The site treated here, on a bacterial cupin 2 domain-containing protein, poses an awkward chemical problem. Much of it is small and flat: alanines, threonines and a glycine offer little for a side chain to grip. Prolines add firm nonpolar patches at the loops, while arginines, a glutamate and an aspartate bring charge close by. A binder has to cover the bland surface snugly and still satisfy the polar groups around it. The binder was a nanobody, a single antibody domain that reaches its target mainly through three loops, CDR1 to CDR3. All the structures and binding effects described here were computed, and none has been tested by measurement.

Both chains are numbered sequentially from the first residue shown.

Target, cupin 2 domain-containing protein: MSNLFADLPPEGAAEEAFATLLTAPGARIERIVSRGQASPPGFWYDQDEDEWVAVLAGAATLRFEDTPAPLNLTAGDHVWIAAHRRHRVEATADPTIWLAVHLARG

Starting nanobody: QVQLVESGGGLVQAGGSLRLSCAASGSTSNIITMGWYRQAPGKQRELVAAIYSSGSIYYADSVKGRFTLSRDNAKNTVYLQMNSLKPEDTAVYYCNVVTYKIYWGQGTQVTVSS

A model of the two together, with the target as the first chain:
Amino acid sequence: MSNLFADLPPEGAAEEAFATLLTAPGARIERIVSRGQASPPGFWYDQDEDEWVAVLAGAATLRFEDTPAPLNLTAGDHVWIAAHRRHRVEATADPTIWLAVHLARG
Amino acid sequence: QVQLVESGGGLVQAGGSLRLSCAASGSTSNIITMGWYRQAPGKQRELVAAIYSSGSIYYADSVKGRFTLSRDNAKNTVYLQMNSLKPEDTAVYYCNVVTYKIYWGQGTQVTVSS
Repeated sequence: MSNLFADLPPEGAAEEAFATLLTAPGARIERIVSRGQASPPGFWYDQDEDEWVAVLAGAATLRFEDTPAPLNLTAGDHVWIAAHRRHRVEATADPTIWLAVHLARG
Repeated sequence: QVQLVESGGGLVQAGGSLRLSCAASGSTSNIITMGWYRQAPGKQRELVAAIYSSGSIYYADSVKGRFTLSRDNAKNTVYLQMNSLKPEDTAVYYCNVVTYKIYWGQGTQVTVSS
């Protein structure tokens, strides 16, 4: 795909849609499209890689296990998530388009 | 594009109760997070309670067991029931609503006297 805002999954999709845009040694770039999905009860991401993620459109609320205050993101906002920093998605607007860069730890 | 109407603040004796409400109107079709923050004189604004579209409800440790957050989705209204109030709860309470933008109410004063 050549336009990050085009070819979104249909409304009512059960799960977030992930599309790999680039794979290179030590790095992976993907588009994520959320349509109101949130992390299931008790679920926390705990990833081996560092992640830089930006909200291109929409809005989301993230929560980090080590930080009680939520992180609210709207279009243009971005965040760096260090490897193994536990986090979850509490809310996403329909649609929310994310651009994520995953970097392998050296 | 979103208007917030806060009510329910005031003066109350320690041990008393108050109920805050915040009604959201306007472009409300994609509200994903609603909640309350507070700011006491000389302190930073802090999260009191929030309800997320995941269904999760979170409370600051200082209010757990005393405050209850609830939401009426049909009215786009969030309520904060504050029981067993303490002088330390004295602050301006701000409604917070997240859509495609982040909205804050004007604040309502809560004063708890001993």

In the starting model, CDR1 laid I32 across the target's A59, A60, A91, T92 and A93, while T33 hydrogen-bonded to T61. In CDR2, Y52 rested on the target's T61, P70 and E90, and S54 and S56 both hydrogen-bonded to E90. CDR3 placed V98 against N72, I102 against N72 and T74, and Y100 against G58 and A93. The framework residue L47 touched P70. This was the first baseline.

Trial 1 combined S54→T/V98→W. In the nanobody's CDR2, S54 held the target's E90 through both backbone and side-chain hydrogen bonds; in CDR3, V98 sat against N72. The pair came out far behind in the prediction, and the baseline stayed put. The model gave no dependable placement for the variant, so its contacts can't be read. Tryptophan is much larger than valine, and crowding is one possible reason, though the two changes were not separated.

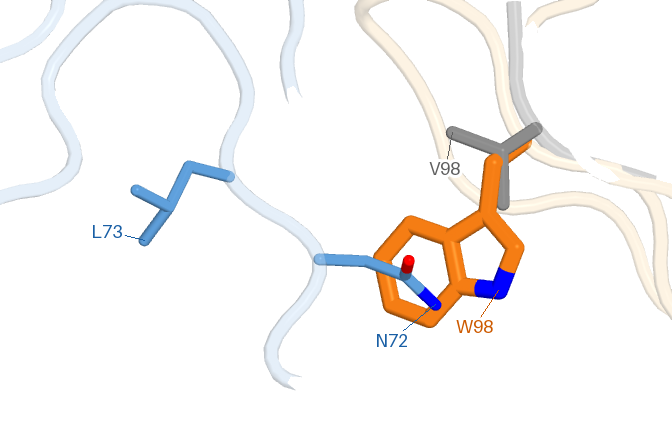
V98→W from trial 1 laid onto the earlier pose, near the target's N72 and L73, with the old side chain gray, the new one orange and the target blue. Only one of the repeated predictions is pictured each time, with dashes for its possible hydrogen bonds; the text follows the consensus of the predictions, so the two can differ.

Trial 2 made a single change in CDR3, T99→G. The threonine sat near the target's A59 and T74 without making firm contact with either. The glycine variant came out ahead in the prediction and became the new baseline. G99 was no more engaged than T99 had been, and the neighboring Y100 even lost its contact with the target's A93. The contacts therefore don't explain the gain.

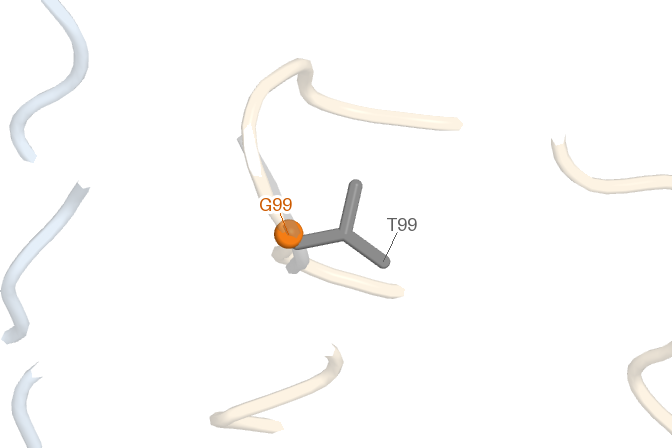
T99→G from trial 2, with no target residue close enough to be drawn.

Trial 3 tested T33→R/Y52→P. The nanobody's T33 hydrogen-bonded to the target's T61, and Y52 covered T61, P70 and E90. Predicted affinity decreased sharply, and the baseline was kept. No reliable arrangement emerged for the new side chains. Proline has no aromatic ring to replace the tyrosine's broad contact, which may have contributed, but the arginine could equally have been at fault.

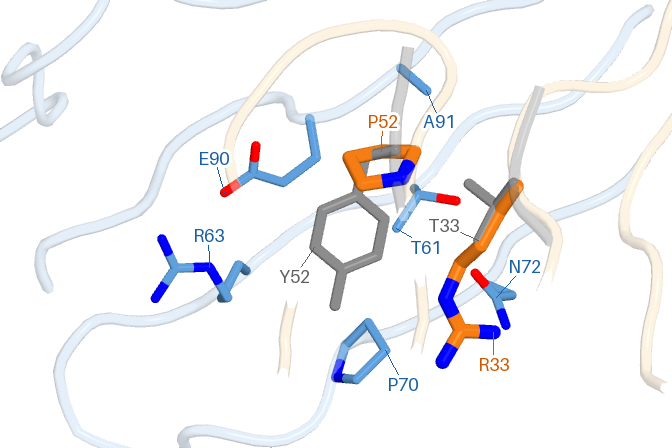
T33→R and Y52→P from trial 3 laid onto the earlier pose, near the target's T61, R63, P70, N72, E90 and A91.

Trial 4 joined Y58→W in CDR2 to Y100→H in CDR3. Y58 lay on the target's P68 and A69, and Y100 on G58. The double change was expected to be a weaker binder, so the baseline did not move. W58 now rested on R63 and P68, but H100 lost G58 and only came near T74. Elsewhere, the nanobody's S54 lost a hydrogen bond to the backbone of E90. Histidine is smaller and more polar than tyrosine, which may account for part of the loss.

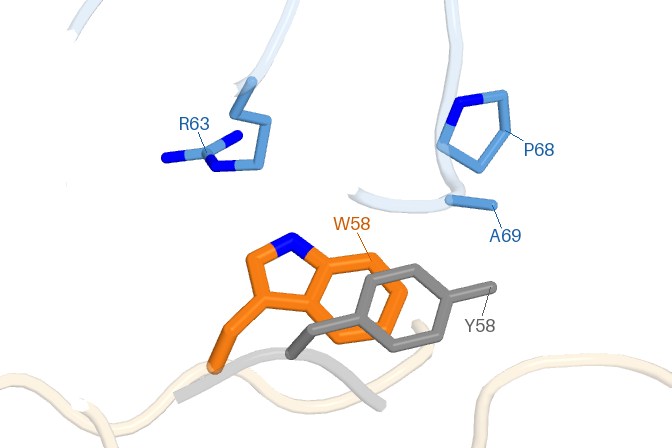
Y58→W from trial 4, near the target's R63, P68 and A69.

Trial 5 brought I32→H/Y52→L. I32 covered the target's A59, A60, A91, T92 and A93, while Y52 lay on T61, P70 and E90. The pair was predicted to be severely damaging, and the baseline carried on unchanged. The model could not place the variant with confidence. Histidine is more polar than isoleucine and probably suits the alanine-rich patch less well, though leucine at 52 may have hurt too.

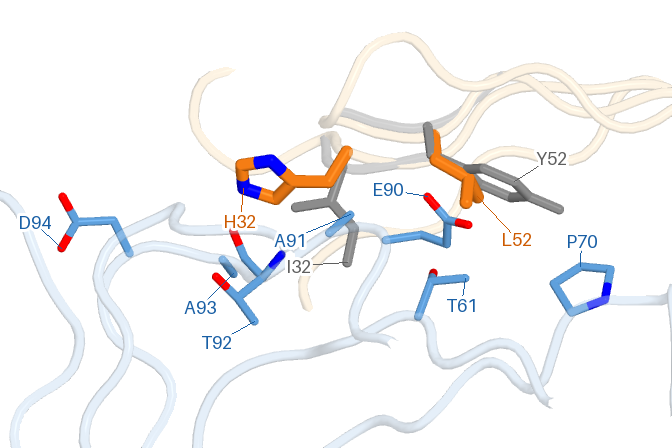
I32→H and Y52→L from trial 5 laid onto the earlier pose, near the target's T61, P70, E90, A91, T92, A93 and D94.

Trial 6 changed one CDR3 residue, V98→L, where the valine touched the target's N72. The modelled interaction got weaker, and the valine stayed in the baseline. Yet L98 kept N72 and added A59, as a longer nonpolar side chain might. The extra contact did not bring a predicted gain, and nothing in the contacts says why.

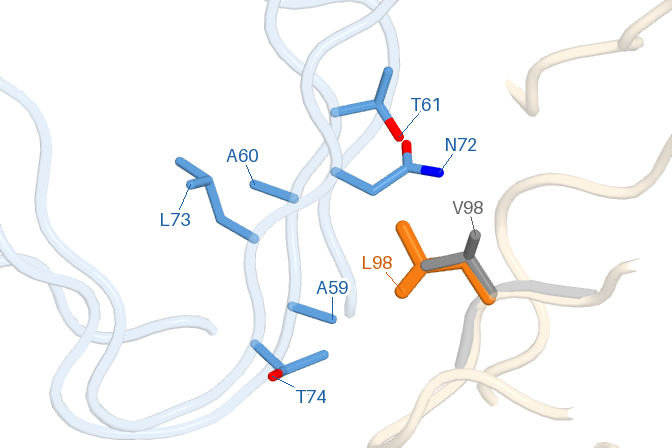
V98→L from trial 6, near the target's A59, A60, T61, N72, L73 and T74.

Trial 7 altered two neighbors in CDR1, I32→L/T33→Y. I32 again spanned the target's A59, A60, A91, T92 and A93, and T33 hydrogen-bonded to T61. This variant was expected to bind far more weakly, leaving the baseline as it was. Its placement was too uncertain to interpret. Leucine is as nonpolar as isoleucine, so polarity can't be the reason at 32; the much bulkier tyrosine at 33 is a plausible culprit, but an unproven one.

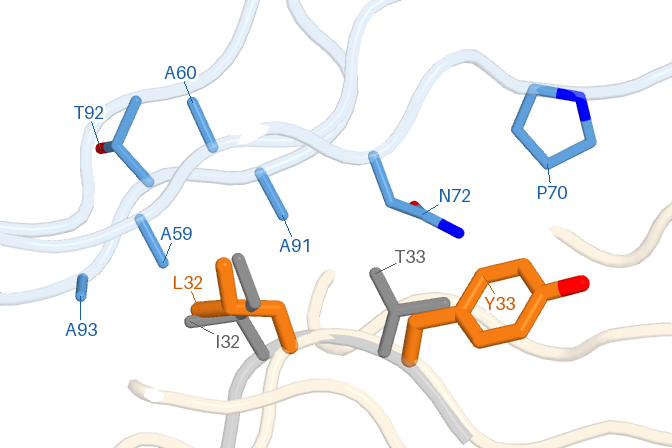
I32→L and T33→Y from trial 7, near the target's A59, A60, P70, N72, A91, T92 and A93.

Trial 8 paired N30→Y in CDR1 with S56→G in CDR2. N30 only skirted the target's A93 and D94, whereas S56 hydrogen-bonded to E90. In the prediction the pair fell far behind, and the baseline held. The whole binder shifted in the model: Y30 gained no firm contact, G56 made no steady one, Y52 lost P70, and Y100 lost G58. Glycine has no side chain with which to replace the serine's hydrogen bond, a likely part of the problem.

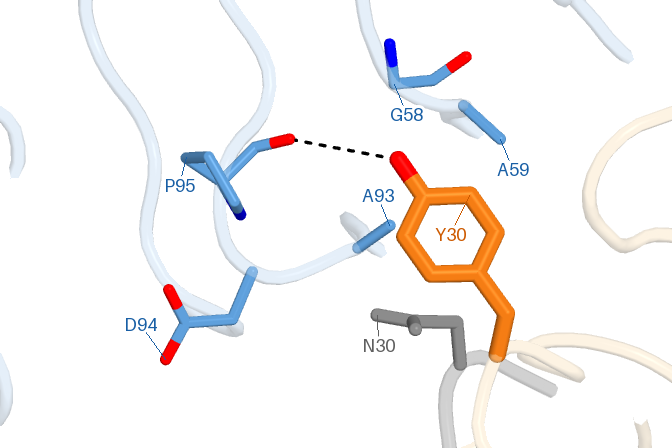
N30→Y from trial 8, near the target's G58, A59, A93, D94 and P95.

Trial 9 returned to position 56 with S56→T, alongside Y100→F. The serine hydrogen-bonded to the target's E90, and the tyrosine lay on G58. Predicted affinity increased, and both changes entered the baseline. T56 kept the hydrogen bond and also rested against E90, while F100 held G58 and regained A93. Threonine's additional methyl group and the less polar phenylalanine may both have helped, but their shares can't be separated.

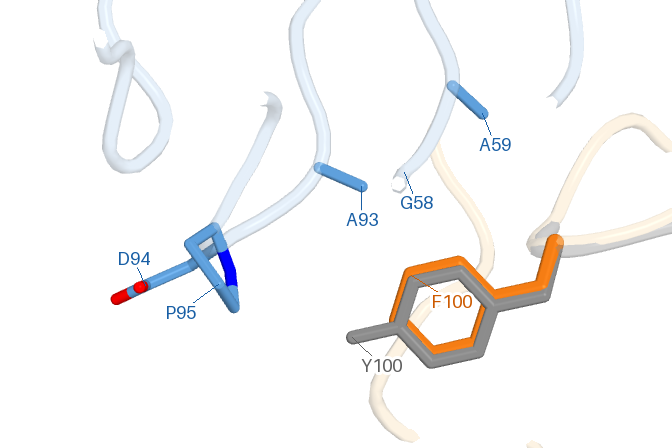
Y100→F from trial 9, near the target's G58, A59, A93, D94 and P95.

Trial 10 tried V98→L again, this time with Y58→T in CDR2. V98 touched the target's N72, and Y58 touched P68. The combination was predicted to be advantageous and became the baseline. L98 now reached A59, A60 and N72, T58 moved its contact to R63, and the framework's L47 picked up A69. Leucine had lost ground when tried alone in trial 6, so its value seems to depend on its surroundings. Whether the threonine at 58 or the changes adopted in trial 9 made the difference remains open.

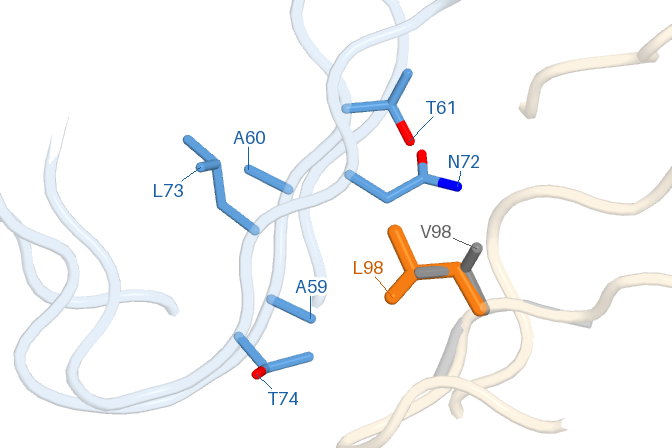
V98→L from trial 10, near the target's A59, A60, T61, N72, L73 and T74.

Trial 11 put larger aromatic residues at two contact points, I32→W/L98→Y. I32 covered the target's A59, A60, A91, T92 and A93; L98 covered A59, A60 and N72. The modelled interaction got much weaker, and neither change was kept. No trustworthy position was found for either ring. Their added bulk may have been too much for the space over the alanines, though the trial can't say which one mattered.

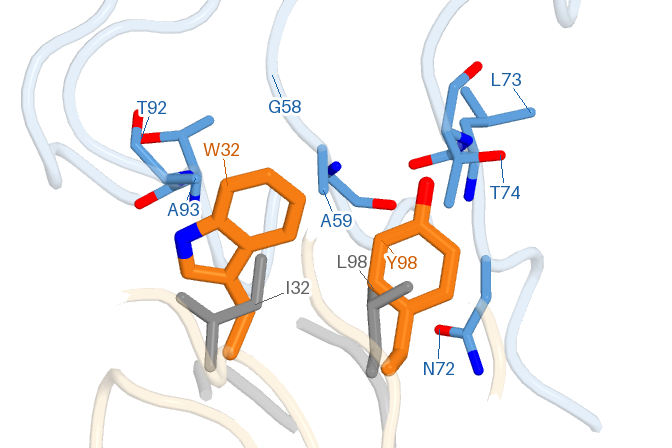
I32→W and L98→Y from trial 11 laid onto the earlier pose, near the target's G58, A59, A60, N72, L73, T74, T92 and A93.

Trial 12 combined I32→L/Y52→R. I32 had the same five target neighbors, A59, A60, A91, T92 and A93, and Y52 now touched R63 as well as T61, P70 and E90. A much weaker binder was expected, and the baseline remained in force. The contacts of the variant were not resolved. The arginine would have brought a second positive charge toward the target's R63, a possible penalty, although E90 nearby could have offset it.

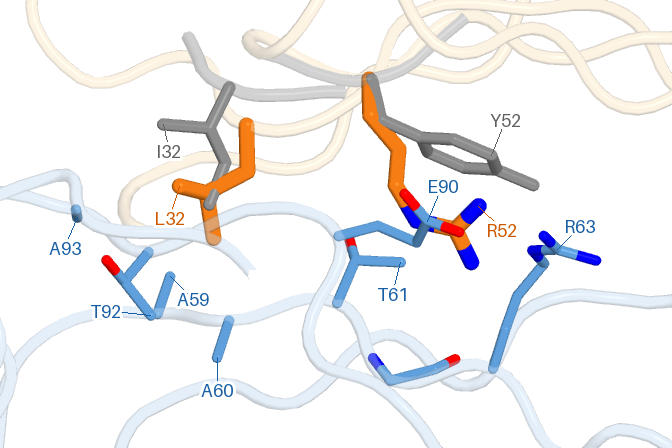
I32→L and Y52→R from trial 12 laid onto the earlier pose, near the target's A59, A60, T61, L62, R63, E90, T92 and A93.

Trial 13 tested I32→S with N96→R in CDR3. I32 lay over the target's A59, A60, A91, T92 and A93, while N96 merely came close to N72. Predicted affinity fell steeply, and the baseline was retained. Again the model offered no firm placement. Serine is small and polar, so it probably could not replace isoleucine's nonpolar cover, but the arginine's effect is unknown.

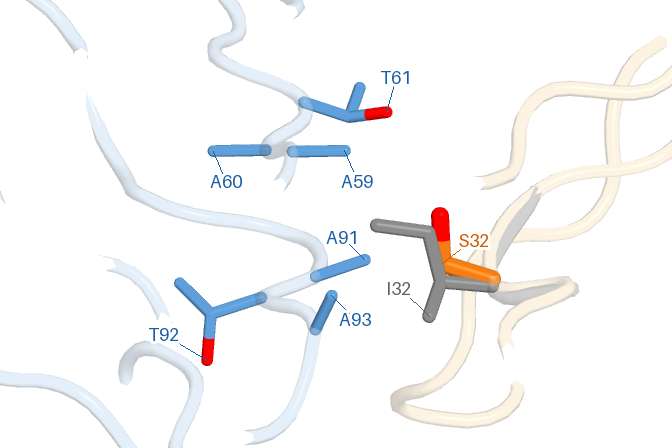
I32→S from trial 13 laid onto the earlier pose, near the target's A59, A60, T61, A91, T92 and A93.

Trial 14 joined N30→R in CDR1 to S54→M in CDR2. N30 hovered by the target's A93 and D94 without firm contact. S54 was bound closely to E90, with hydrogen bonds from its backbone and its side chain. The pair was predicted to be highly damaging, so the baseline stood. Its new contacts could not be determined. Methionine lacks serine's hydroxyl, and losing that polar group beside E90 may have been costly.

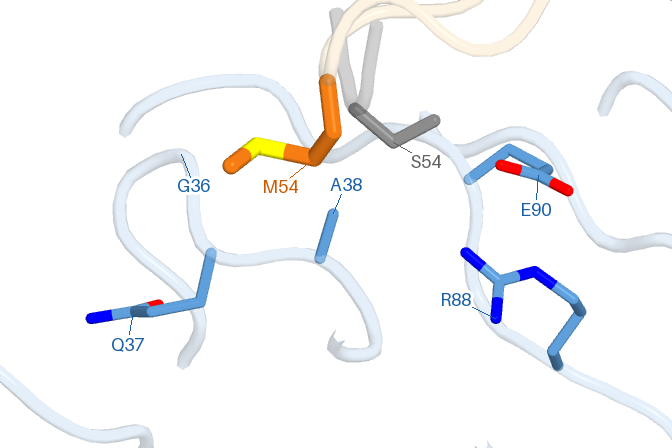
S54→M from trial 14 laid onto the earlier pose, near the target's G36, Q37, A38, R88 and E90.

Trial 15 changed I32→R alone, at the residue covering the target's A59, A60, A91, T92 and A93. It came out far behind in the prediction, and isoleucine stayed. The arginine had no dependable modelled position. With no partner change to share the blame, the loss belongs to this residue; a charged side chain is probably a poor match for a patch made mostly of alanine.

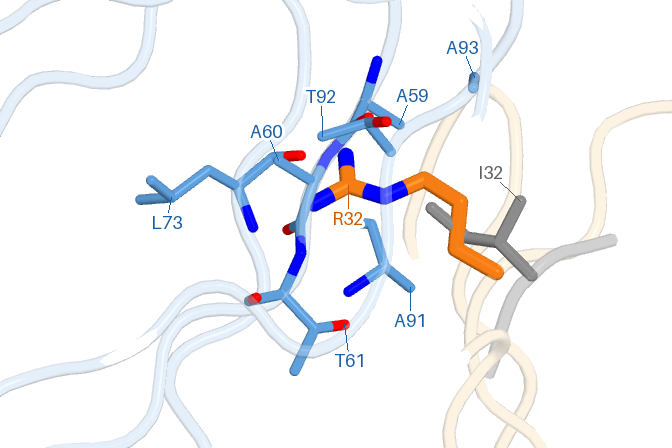
I32→R from trial 15 laid onto the earlier pose, near the target's A59, A60, T61, L73, A91, T92 and A93.

Trial 16 altered two CDR2 residues, Y52→N/S54→R. Y52 touched the target's T61, R63, P70 and E90, and S54 made its several hydrogen bonds to E90. The modelled interaction weakened greatly, and the baseline was not replaced. The variant's placement was left unsettled. Arginine's charge is opposite to that of E90, yet any attraction did not rescue the pair. Asparagine's lack of an aromatic ring may have added to the loss.

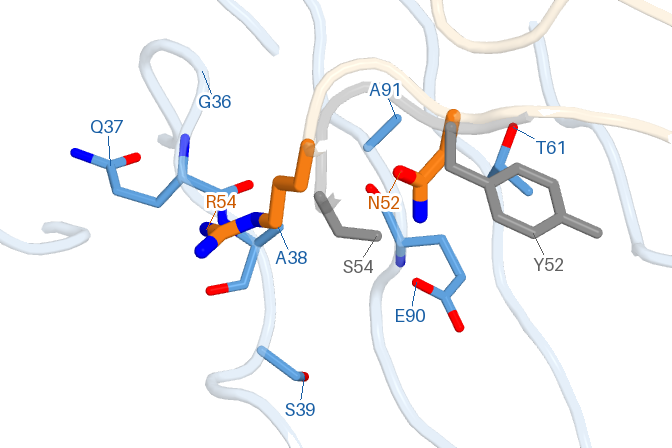
Y52→N and S54→R from trial 16 laid onto the earlier pose, near the target's G36, Q37, A38, S39, T61, E90 and A91.

Trial 17 set two tyrosines side by side in CDR2, T56→Y/T58→Y. T56 hydrogen-bonded to and rested on the target's E90, while T58 lay on R63. The pair was predicted to be tolerated, with affinity about the same, and the baseline kept its threonines. Y56 touched R63, P70 and E90 and hydrogen-bonded to the backbone of P68; Y58 covered P68, A69 and P70. In exchange, L47 lost A69 and P70, and Y52 lost R63. The new contacts seem to have replaced old ones rather than added to them.

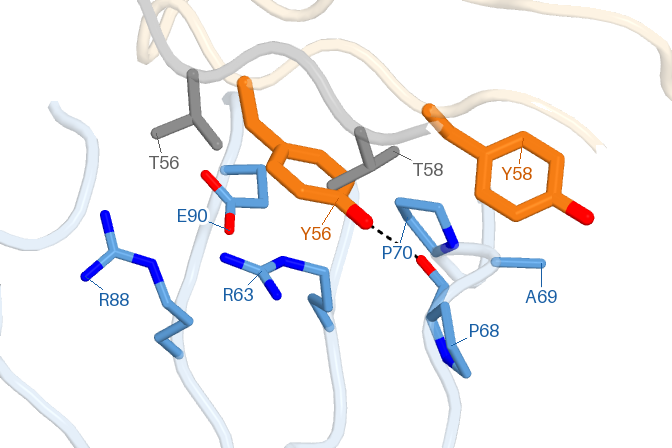
T56→Y and T58→Y from trial 17, near the target's R63, P68, A69, P70, R88 and E90.

Trial 18 introduced two acidic residues, T33→E/K101→E. T33 hydrogen-bonded to the target's T61, and K101 in CDR3 passed near T74 without firm contact. The variant was expected to be a far weaker binder, and the baseline was left intact. No confident contacts could be assigned. A charged side chain in place of the small, neutral threonine may have been unfavorable, but the change at 101 clouds the reading.

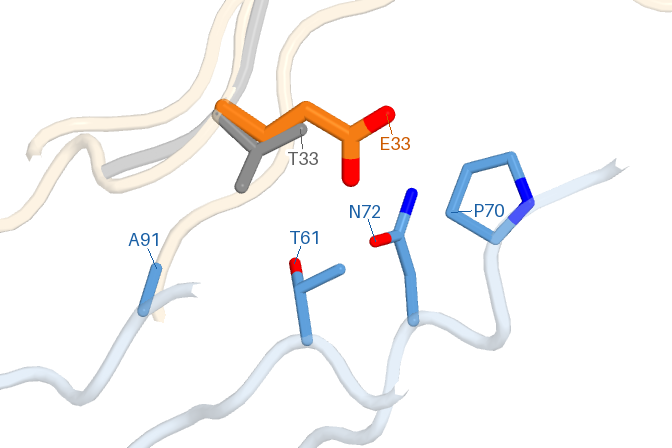
T33→E from trial 18 laid onto the earlier pose, near the target's T61, P70, N72 and A91.

The overall best was the baseline set in trial 10, carrying T56, T58, L98, G99 and F100, and it was predicted to bind far better than the starting nanobody: QVQLVESGGGLVQAGGSLRLSCAASGSTSNIITMGWYRQAPGKQRELVAAIYSSGTITYADSVKGRFTLSRDNAKNTVYLQMNSLKPEDTAVYYCNVLGFKIYWGQGTQVTVSS

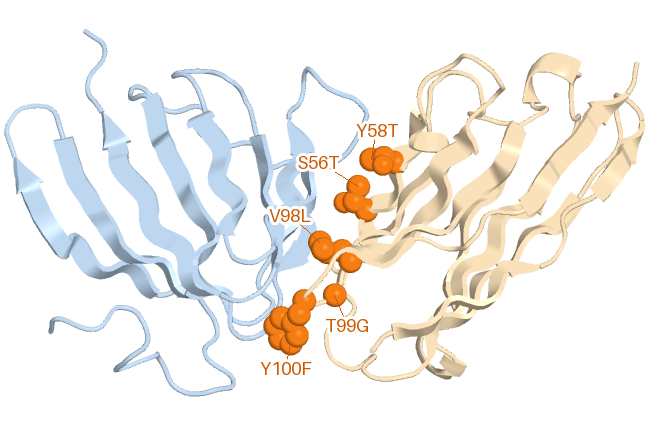
The whole final complex, with the target pale blue, the binder pale orange and the side chains that differ from the start as orange spheres.

Taken together, the predictions favored a binder that covered the alanine patch with a nonpolar side chain of the right size and met E90 with small hydroxyl-bearing ones. The nanobody's I32 was the clearest anchor. Arginine failed there by itself, and leucine, tryptophan, histidine and serine all failed in pairs. Y52, lying between T61, P70 and E90, was best left as tyrosine, and T33 and S54 as small polar residues, although every test of these three came with a second change.

Position 56 favored a side chain that could reach E90: threonine was in a winning pair, tyrosine in a neutral one and glycine in a losing one. Position 58 was more forgiving, with threonine preferred in combination. At 98 the predictions favored leucine, but only in the later setting, and the pairs with larger aromatics there fared badly. Phenylalanine suited position 100 beside G58 and A93, while glycine at 99 helped for reasons the contacts don't show. What the predictions advised against was charge or strong polarity over the alanines, and extra bulk where the fit was already close. Even residues at the edge of the interface, such as N30, N96 and K101, were not shown to be safe to change, since each was altered only within a losing pair.